Target: Ferritin family protein, from Chloroflexota (the sequence may be one domain of it)
Target sequence: MVSENEKTLEGLRVAVQMEIDGKDFYLKASHESSNEMGRKLLESLSAEEDLHRQKFEQIYQTLRQKKSWPNIKLESTGEQHLKTLFAQQVEKLGTGITALTTELEAVDTAMDMENKSYDFYKARSRTATFAAEKDFYEAVAAEETVHHQLLRDYYDYLKDPVQWFAQKEHPSLDGG
Starting binder, a 66-residue minibinder: MTKKERKELVKELKKELKKRYPNADPDDLYTAFTAIDFRVNFGTKKNITKEDGLEILEDAIKLVFN

Backbone model:
């Protein structure tokens, strides 16, 4: 019992540090981006990571005091915001965007970072002590997949905007 | 640090963890490995000192063994 609570608290401490690192990665990448779309998307992703950090810290403090997982939930509005922002920027820029190699490298690195965050949170969910703990780690992991999908779509758009639009026009006709 | 140097550090820390805890629960060990992987590759420090590596390892140990 004592060792289970200690493992739960240490998992939260590591999660907080990982979210700080992710937040700082995205913020730095946003400042180094060569276009307004990249700056906006990466800054929004940084804010999403900071929201995760805030929730993990809040849970950590509550668990230390009350020895049970608090009733704290992730809100699911971040996905809609990111999708809306992406769609607005694509409509504005069309096929006229050009990305530097450094931007493509940063986005590729970010996708890898999201995959590794996903792996950690899925691993934590499998060993969770509380049912609400499991649900929370699953929710964070699900948000990481949303971030990864956005980053992949952004990468594909930057890499070849013409091909990106071509795929959007015919995705259902090729059977899959 | 280069991406190659970070990759080698990850391998070294995972090897040390498994050496110290050869009978660890596979799920706990995997959790610790994912934490090491993330912190070495995406932490904010430009260079990871020996002291930084030890801190990462010790935090990972606490995820599996107390």
């Amino acid at each position: 019992m004592v060792s289970e609570n200690e493992k739960t608290l240490e998992g939260l401490r590591v999660a907080v540090q990982m979210e700080i690192d992710g937040k700082d990665f995205y913020l730095k990448a946003s400042h180094e981006s060569s276009n307004e779309m990249g700056r906006k998307l990466l800054e929004s992703l940084s804010a999403e990571e900071d929201l995760h950090r805030q929730k993990f810290e809040q849970i950590y403090q509550t668990l230390r005091q009350k020895k049970s997982w608090p009733n704290i939930k992730l809100e699911s509005t971040g996905e809609q915001h990111l999708k809306t922002l992406f769609a607005q920027q694509v409509e504005k820029l069309g096929t006229g965007i050009t990305a530097l190699t450094t931007e493509l490298e940063a986005v590729d690195t970010a996708m890898d970072m999201e995959n590794k965050s996903y792996d950690f949170y899925k691993a934590r969910s499998r060993t969770a002590t509380f049912a609400a703990e499991k649900d929370f780690y699953e929710a964070v992991a699900a948000e990481e997949t949303v971030h990864h999908q956005l980053l992949r779509d952004y990468y594909d758009y930057l890499k070849d905007p013409v091909q990106w639009f071509a795929q959007k026009e015919h995705p259902s006709l090729d059977g899959g | 640090m280069t991406k190659k140097e970070r990759k080698e550090l990850v391998k070294e820390l995972k090897k040390e963890l498994k050496k110290r805890y050869p009978n660890a629960d596979p799920d706990d060990l995997y959790t610790a490995f994912t934490a090491i992987d993330f912190r070495v590759n995406f932490g904010t420090k430009k260079n990871i000192t020996k002291e930084d590596g030890l801190e990462i390892l010790e935090d990972a140990i606490k995820l599996v063994f107390n």
Nothing here was measured in a laboratory: the structures and the effects on binding are all computed predictions.

Problem: The starting design is the first parent, the design each variant is compared with. Would Y30F + F38Q + E55K, two replacements in the binder's helix 2 and one in helix 3, strengthen how the binder grips the target?

Solution: No, the grip is predicted to be far weaker, and the parent stays. In the parent, the binder's Tyr30 rests on the target's Ala123, and Phe38 lies against the target's Met18, Met113, Lys116 and Ser117. Glu55 has no lasting contact. The variant's placement is too uncertain for its new contacts to be read. One plausible reason is that Gln38 puts a polar group where an apolar ring sat, but three replacements arrive together and none can be singled out.

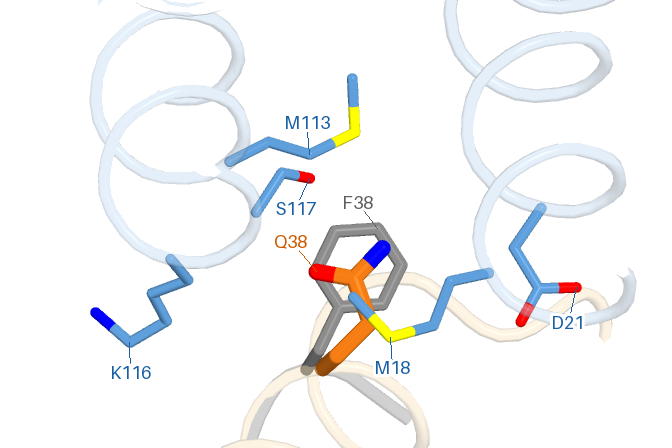
Close-up of F38Q laid onto the earlier design's pose, with the old side chain in gray, the new one in orange and the target's Met18, Asp21, Met113, Lys116 and Ser117 in blue. Here and below, any dashes link polar atoms that lie close in one sampled model; only those that persist from model to model count as bonds in the text.

Problem: Assume F38M were introduced alone into the same parent, in the middle of helix 2. Is binding to the target predicted to drop?

Solution: Yes, it is predicted to drop by a large margin, so the starting design remains the parent. Phe38 touches the target's Met18, Met113, Lys116 and Ser117, while Met38 leaves the model without a dependable placement. Met is apolar too, so greasiness alone does not seem to be enough here. The likely loss is the broad, rigid aromatic ring, which a thin, flexible chain does not replace.

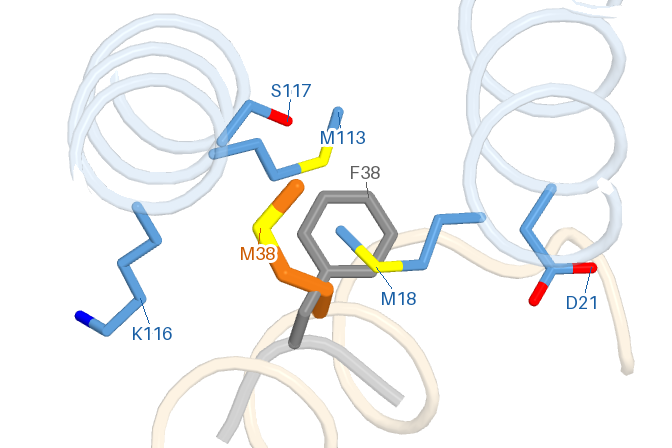
Close-up of F38M with the target's Met18, Asp21, Met113, Lys116 and Ser117.

Problem: Should I prioritize T34Y + R39T + F42T, all in helix 2, when choosing which binders to make?

Solution: No, deprioritize it; predicted binding falls steeply and the parent is kept. In the parent, Thr34 sits against the target's Asp119 and Phe120, Arg39 only grazes Gln17, and Phe42 covers Thr109, Asp112, Met113 and Lys116. None of the new contacts can be trusted, because the variant's pose is unresolved. Swapping Phe42 for a small, partly polar Thr probably gives up apolar contact, though the bulkier Tyr34 or the lost charge at 39 could matter as much.

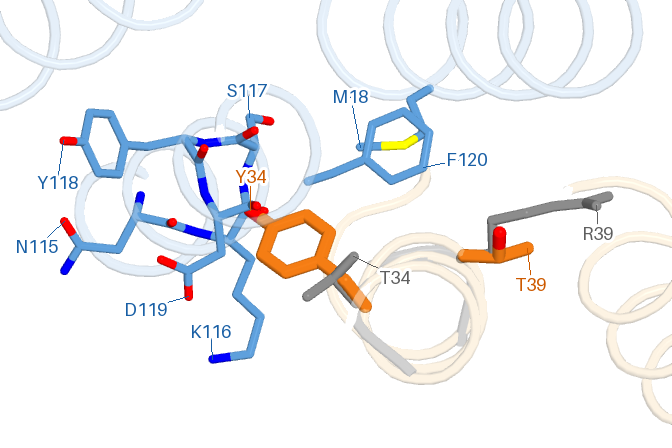
Close-up of T34Y and R39T laid onto the earlier design's pose, with target residues including Met18, Lys116, Asp119 and Phe120.

Problem: Would one anticipate the D27N + D37E + F42A variant, again altered only in helix 2, to bind the target less well than the parent?

Solution: Yes, binding is predicted to be much weaker, and the starting design is still the parent. There, the binder's Asp27 forms a salt bridge with the target's Arg126 and touches Thr127, Asp37 rests on Lys116, and Phe42 spans Thr109, Asp112, Met113 and Lys116. The variant gives no reliable picture of what replaces them. Asn27 cannot keep a salt bridge and Ala42 is far smaller than Phe, so either could plausibly contribute; the trio does not separate them.

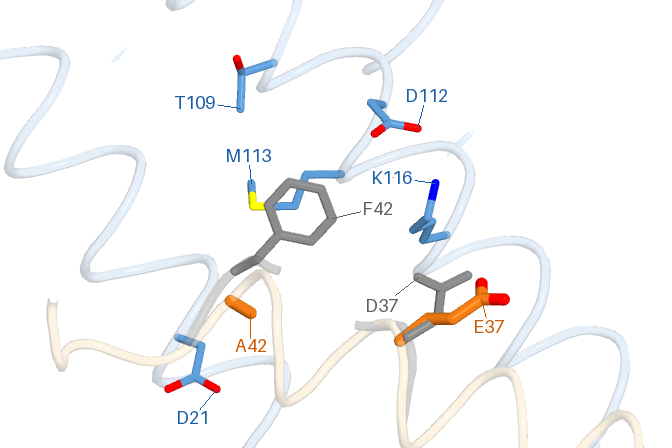
Close-up of F42A and D37E laid onto the earlier design's pose, with the target's Asp21, Thr109, Asp112, Met113 and Lys116.

Problem: What is the expected affinity change for the Y30F variant, which takes a single hydroxyl group off a helix 2 side chain?

Solution: A large increase is predicted, and this variant becomes the new parent. Tyr30 touches only the target's Ala123; Phe30 reaches both Phe120 and Ala123. The whole pose shifts as well. The binder's Lys3 now pairs with the target's Asp112, and Asp25 with Lys7, while Asp28 comes near Glu10, a like charge. Thr31, Thr34 and Ala35 give up contacts with Arg124, Asp119 and Phe120 respectively. A fully apolar ring probably suits this apolar patch better than one carrying a hydroxyl.

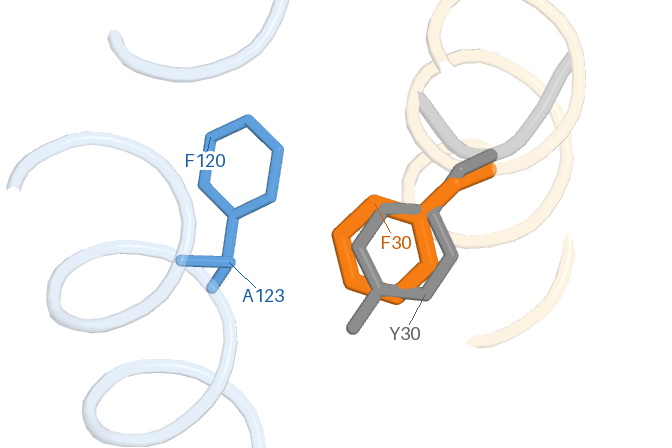
Close-up of Y30F, the old binder laid onto the new pose, with the target's Phe120 and Ala123.

Problem: Predict the outcome of K3R + D25S + L63V on complex formation with the target. The sites are in helix 1, a loop and helix 3, and the parent now carries Phe30.

Solution: Complex formation is predicted to be disfavoured, so the Phe30 parent stays. Arg3 trades the salt bridge with the target's Asp112 for one with Asp108, and adds a hydrogen bond and packing at Thr109. Ser25 loses the salt bridge with Lys7. Val63 keeps its backbone hydrogen bond to Arg13 but exchanges contacts with Arg13, Val14 and Gln17 for one with Glu10. Elsewhere, Asp37 gains packing on Lys116 and Arg39 loses it on Asp21. The shorter Val may simply cover less, but the trio cannot prove it.

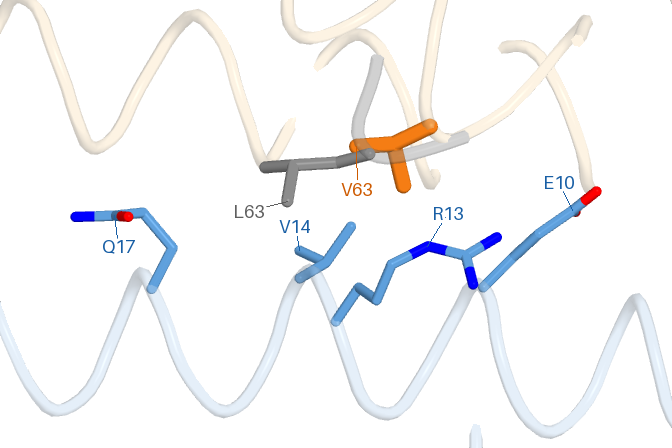
Close-up of L63V with the target's Glu10, Arg13, Val14 and Gln17.

Problem: Would K3R + T31L + D37S, one replacement in helix 1 and two in helix 2, strengthen how the binder grips the target?

Solution: No, predicted binding stays roughly where it was, and the parent is unchanged. Arg3 again pairs with the target's Asp108 and hydrogen-bonds to Thr109, in place of the salt bridge with Asp112. Thr31 touches Val14 and Phe120; Leu31 touches Glu10, Gly11 and Phe120. Ser37 drops the salt bridge with Lys116. Nearby, Thr34 leaves Met18, Ala35 leaves Val14 and Phe38 leaves Lys116. Gains and losses may be cancelling out, with the larger apolar Leu31 offsetting some of the missing contacts.

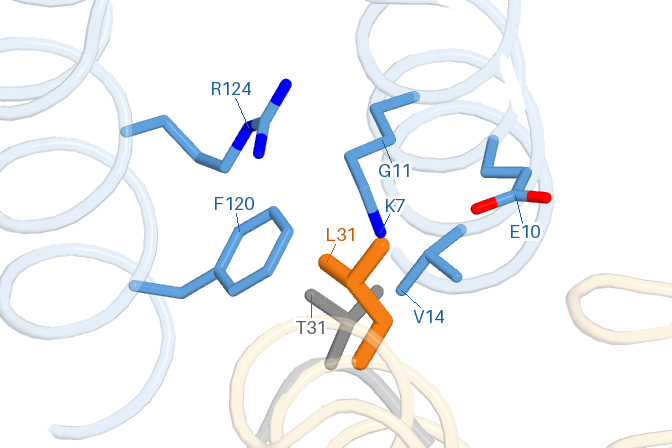
Close-up of T31L with target residues including Glu10, Gly11, Val14 and Phe120.

Problem: Assume F38Q were introduced by itself, with Phe30 in place. Is binding to the target predicted to drop?

Solution: Yes, predicted to drop sharply; the parent is retained. Phe38 in this parent lies against the target's Met18, Asp21, Met113 and Lys116. With Gln38 the model no longer finds a placement it can stand behind. This time the replacement stands alone, so the predicted fall belongs to position 38. A polar amide is probably a poor stand-in for an aromatic ring that touches two Met side chains.

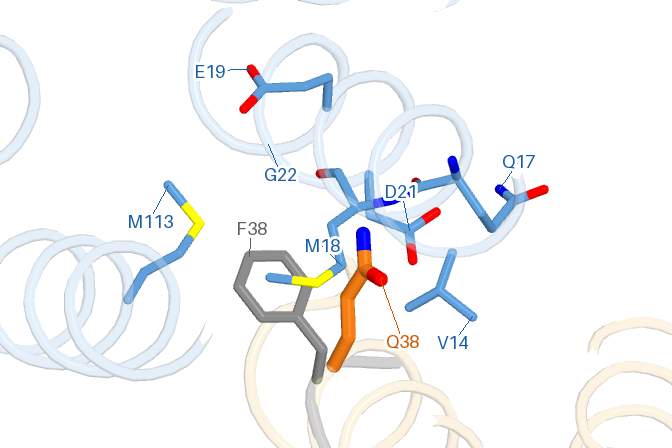
Close-up of F38Q laid onto the earlier design's pose, with target residues including Val14, Met18, Asp21 and Met113.

Problem: Should I prioritize K3H + F38L + K62Q, spread over helices 1, 2 and 3, when choosing which binders to make?

Solution: No, deprioritize it; predicted binding falls a long way and the parent stands. His3 swaps the salt bridge with the target's Asp112 for a hydrogen bond to Thr109. Leu38 keeps only Met18 of Phe38's four partners. Lys62, which merely grazed Arg13, becomes a Gln with no lasting contact. Ala35 also loses Val14, and Phe42 loses Lys116. Leu is apolar but smaller than Phe and has no ring, which may explain the shrunken contact at 38, though the other two replacements share the result.

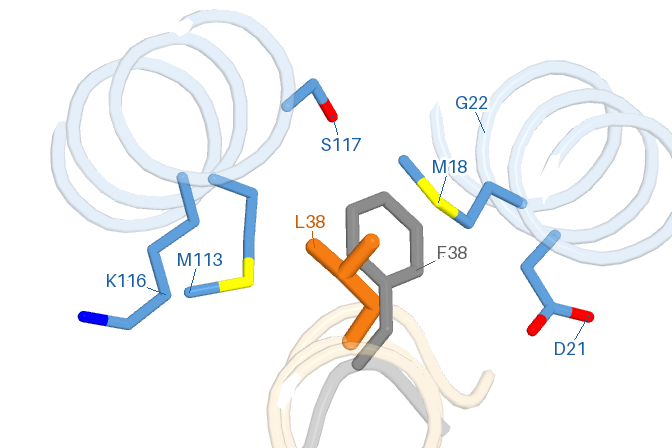
Close-up of F38L with target residues including Met18, Asp21, Met113 and Lys116.

Problem: Would one anticipate the N41D variant, with a new negative charge in helix 2, to bind the target less well than the parent?

Solution: Yes, binding is predicted to be weaker, and the parent does not change. Yet the contacts look the same: Asn41 has only a marginal touch on the target's Thr109, and so does Asp41. Nothing in the modelled interface accounts for the decline, so it is best remembered as an unexplained result.

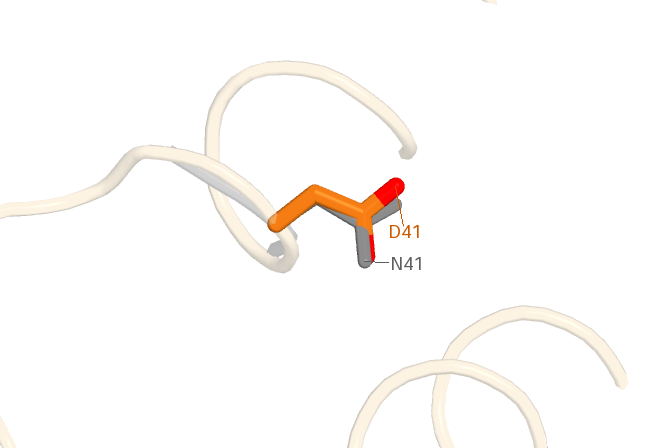
Close-up of N41D, where no target residue lies close enough to be drawn.

Problem: What is the expected affinity change for the R39K variant, which keeps the positive charge in helix 2 but alters the side chain carrying it?

Solution: A large decrease is predicted, so Arg39 stays in the parent. Both side chains form a salt bridge with the target's Asp21, but Arg39 also packs against Asp21 and Gln17, and Lys39 does not. Farther off, Lys3 loses its salt bridge with Asp112 and Phe38 its contact with Asp21, while Asp37 gains packing on Lys116. Charge alone seems insufficient; Arg's larger end group probably covers more surface.

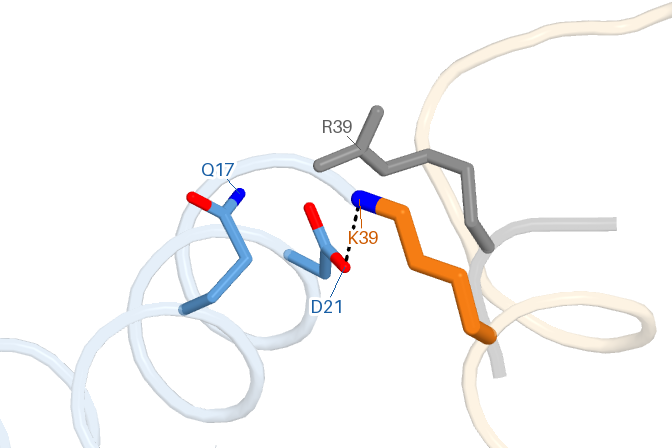
Close-up of R39K with the target's Gln17 and Asp21.

Problem: Predict the outcome of K3A + D25H + F42M, in helix 1, a loop and helix 2, on complex formation with the target.

Solution: Complex formation is predicted to be strongly disfavoured; the parent carries on. Ala3 and His25 lose the salt bridges with the target's Asp112 and Lys7. Phe42 touches Thr109, Asp112, Met113 and Lys116, whereas Met42 touches Phe25 and Met113. Ala35, Phe38 and Arg39 lose Val14, Lys116 and Asp21 respectively, and Asp37 gains packing on Lys116. Losing charge pairs and an aromatic ring together is a reasonable explanation, without saying which counts most.

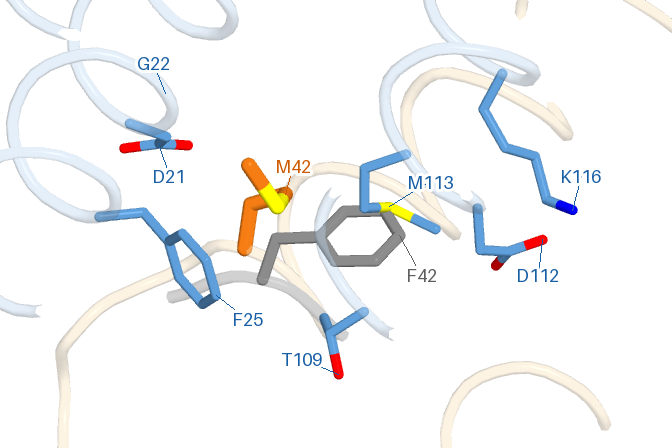
Close-up of F42M with target residues including Phe25, Thr109, Asp112, Met113 and Lys116.

Problem: Would K3H + N41Y + L63I, one replacement in each helix, strengthen how the binder grips the target?

Solution: No, it is predicted to weaken the grip greatly, and the parent remains. His3 loses the salt bridge with the target's Asp112 and only skims Thr109. Tyr41, despite its size, makes just slight contact with Phe25 and Thr109. Ile63 keeps the backbone hydrogen bond to Arg13 and packing there, but loses Val14 and Gln17. Around them, Arg39 loses Asp21, and Phe42 exchanges Asp112 and Lys116 for Asp21; Asp37 gains Lys116 and Phe38 gains Ser117. Ile's different branching may fit less well than Leu's, but the blame is shared.

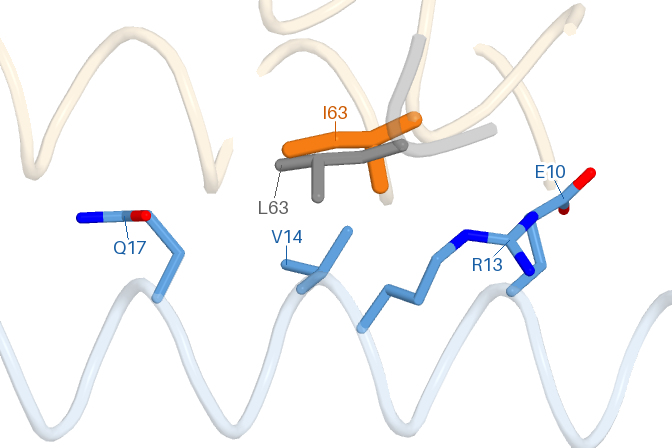
Close-up of L63I with the target's Glu10, Arg13, Val14 and Gln17.

Problem: Assume D37E were introduced, lengthening an acidic side chain in helix 2. Is binding to the target predicted to drop?

Solution: No, it is predicted to stay level, and the parent is not replaced. Asp37 forms a salt bridge with the target's Lys116; Glu37 keeps it and also packs along the same Lys. Arg39 loses its contact with Gln17. The negative charge is preserved, which probably explains why so little changes.

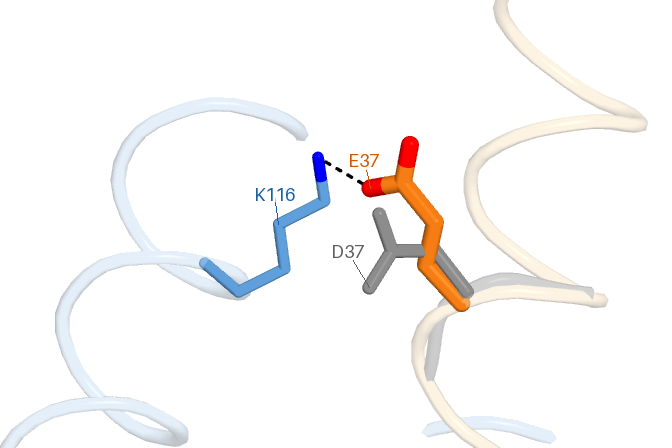
Close-up of D37E with the target's Lys116.

Problem: Should I prioritize R39K + F42A + N66Q, two replacements in helix 2 and one in the loop near the end of the chain, when choosing which binders to make?

Solution: No, deprioritize it; binding is predicted to fall, and the parent holds. Lys39 keeps both the salt bridge and the packing on the target's Asp21 but loses Gln17. Ala42 retains only Met113 of Phe42's four partners. Gln66 loses a faint touch on Arg13. Phe38 gives up Lys116, and Asp37 packs on it instead. Ala's small size fits the loss of contact at 42. Oddly, R39K alone is predicted to do more harm than this trio, and the contacts do not settle why.

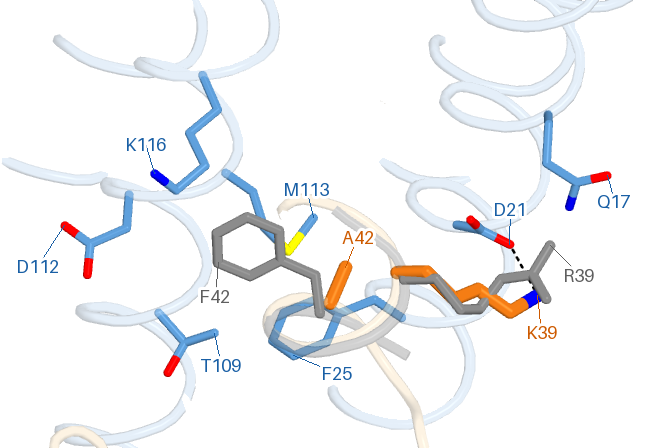
Close-up of F42A and R39K with target residues including Asp21, Thr109, Asp112, Met113 and Lys116.

Problem: Would one anticipate the F30W variant, with a still larger aromatic side chain in helix 2, to bind the target less well than the parent?

Solution: Yes, binding is predicted to be much weaker, so Phe30 stays. Phe30 rests on the target's Phe120 and Ala123, while Trp30 rests on Asp119 instead. The pose shifts too: the salt bridges from Lys3 to Asp112 and from Asp25 to Lys7 vanish, as does the like-charge approach of Asp28 to Glu10. Thr31, Thr34 and Ala35 pick up Arg124, Asp119 and Phe120. Trp is probably too bulky for the place Phe occupies.

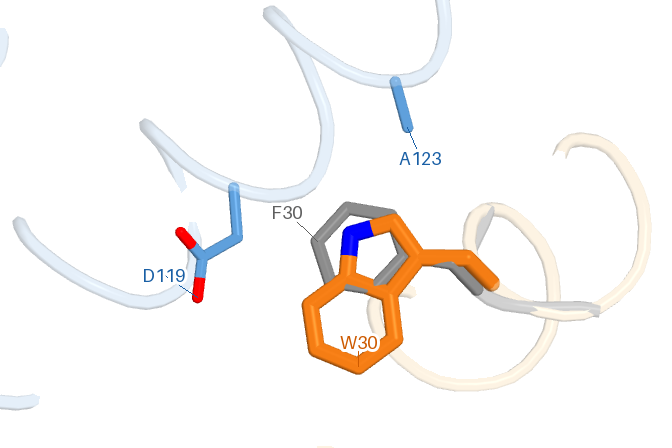
Close-up of F30W, the old binder laid onto the new pose, with the target's Asp119 and Ala123.

Problem: What is the expected affinity change for the N66Q variant, made at the last residue of the binder?

Solution: None to speak of is predicted, and the parent is kept. Asn66 and Gln66 alike make only passing contact with the target's Arg13. The two side chains share the same amide group and differ by a little length, so a flat result at the edge of the interface is unsurprising.

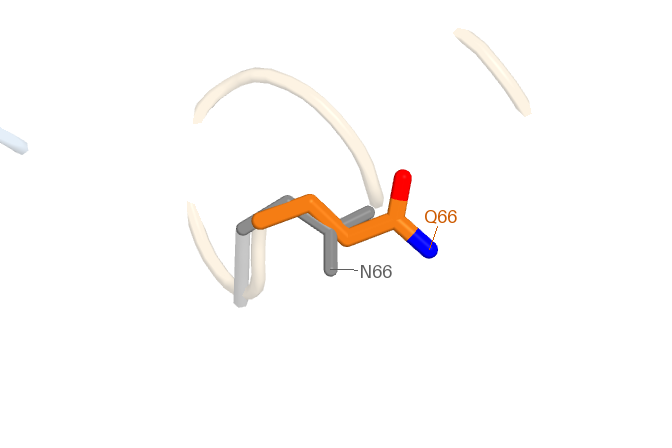
Close-up of N66Q, where no target residue lies close enough to be drawn.

Problem: Predict the outcome of D25V + D28R + T31M, one loop replacement and two in helix 2, on complex formation with the target.

Solution: Complex formation is predicted to be favoured, a clear improvement, and this variant becomes the new parent. Val25 and Arg28 give up salt bridges with the target's Lys7. In return, Arg28 forms one with Glu10, which Asp28 had faced as a like charge, and packs on Val2. Met31 touches Glu10 and Phe120, where Thr31 touched Val14 and Phe120. Ala35 loses Val14 and Arg39 loses Gln17. Turning a repulsion into an attraction at Glu10 is a likely contributor, but the three replacements are not tested apart.

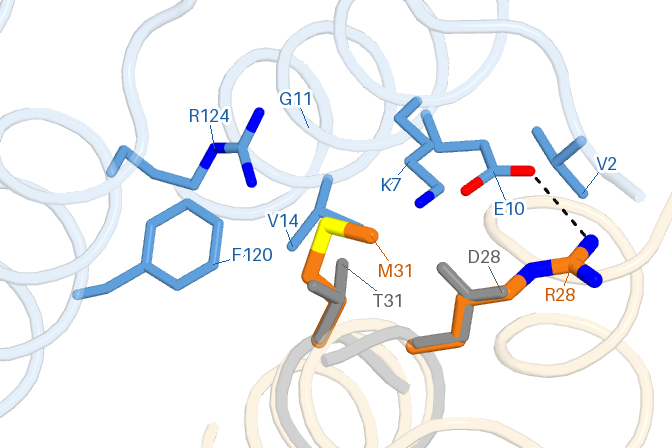
Close-up of T31M and D28R with target residues including Val2, Glu10, Val14 and Phe120.

That last variant is the overall best, predicted to bind far better than the starting design, from which it differs by D25V + D28R + Y30F + T31M.
Final binder: MTKKERKELVKELKKELKKRYPNAVPDRLFMAFTAIDFRVNFGTKKNITKEDGLEILEDAIKLVFN

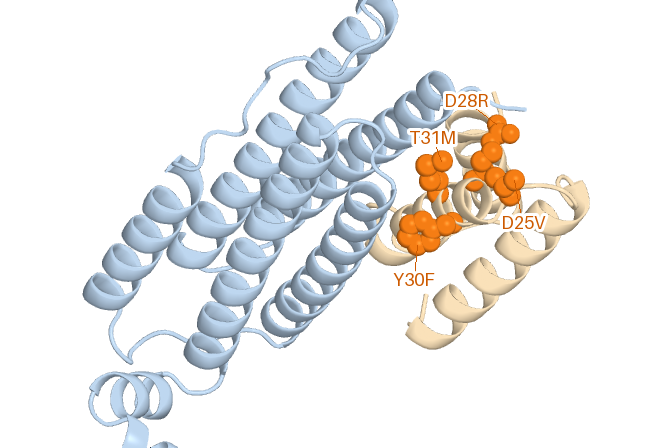
The whole final complex, with the target in pale blue, the binder in pale orange and the side chains that differ from the start as orange spheres.

What does this target want from a binder? The predictions favor an apolar, aromatic core in helix 2. Position 30 wants Phe, set against the target's Phe120 and Ala123; Tyr and Trp, each compared with it directly, are both predicted to be much worse. Position 38 wants Phe near Met18 and Met113: Gln and Met are predicted to fail on their own, and Leu in company. Phe also looks best at 42, although Thr, Ala and Met were tried there only alongside other replacements.

Around that core, charge should complement the target. Arg39 suits Asp21, and Lys is predicted to be a poor substitute despite its matching charge. A positive residue at 28 appears to suit Glu10, and a larger apolar one at 31 is at least tolerated, though neither was isolated. At 37, Asp and Glu are predicted to do equally well opposite Lys116; Ser appears only in a trio that stays level, so this salt bridge may be dispensable. So may the one between Asp25 and Lys7, since the best design lacks it. At position 3, a positive side chain can pair with Asp112 or Asp108, and His and Ala appear only in losing combinations. Leu63 is worth keeping, with Val and Ile under suspicion rather than ruled out.

The predictions advise against polar or slimmer side chains at 38, extra bulk at 30 and an acid at 41, the last for reasons the contacts do not reveal. Position 66 hardly matters between Asn and Gln.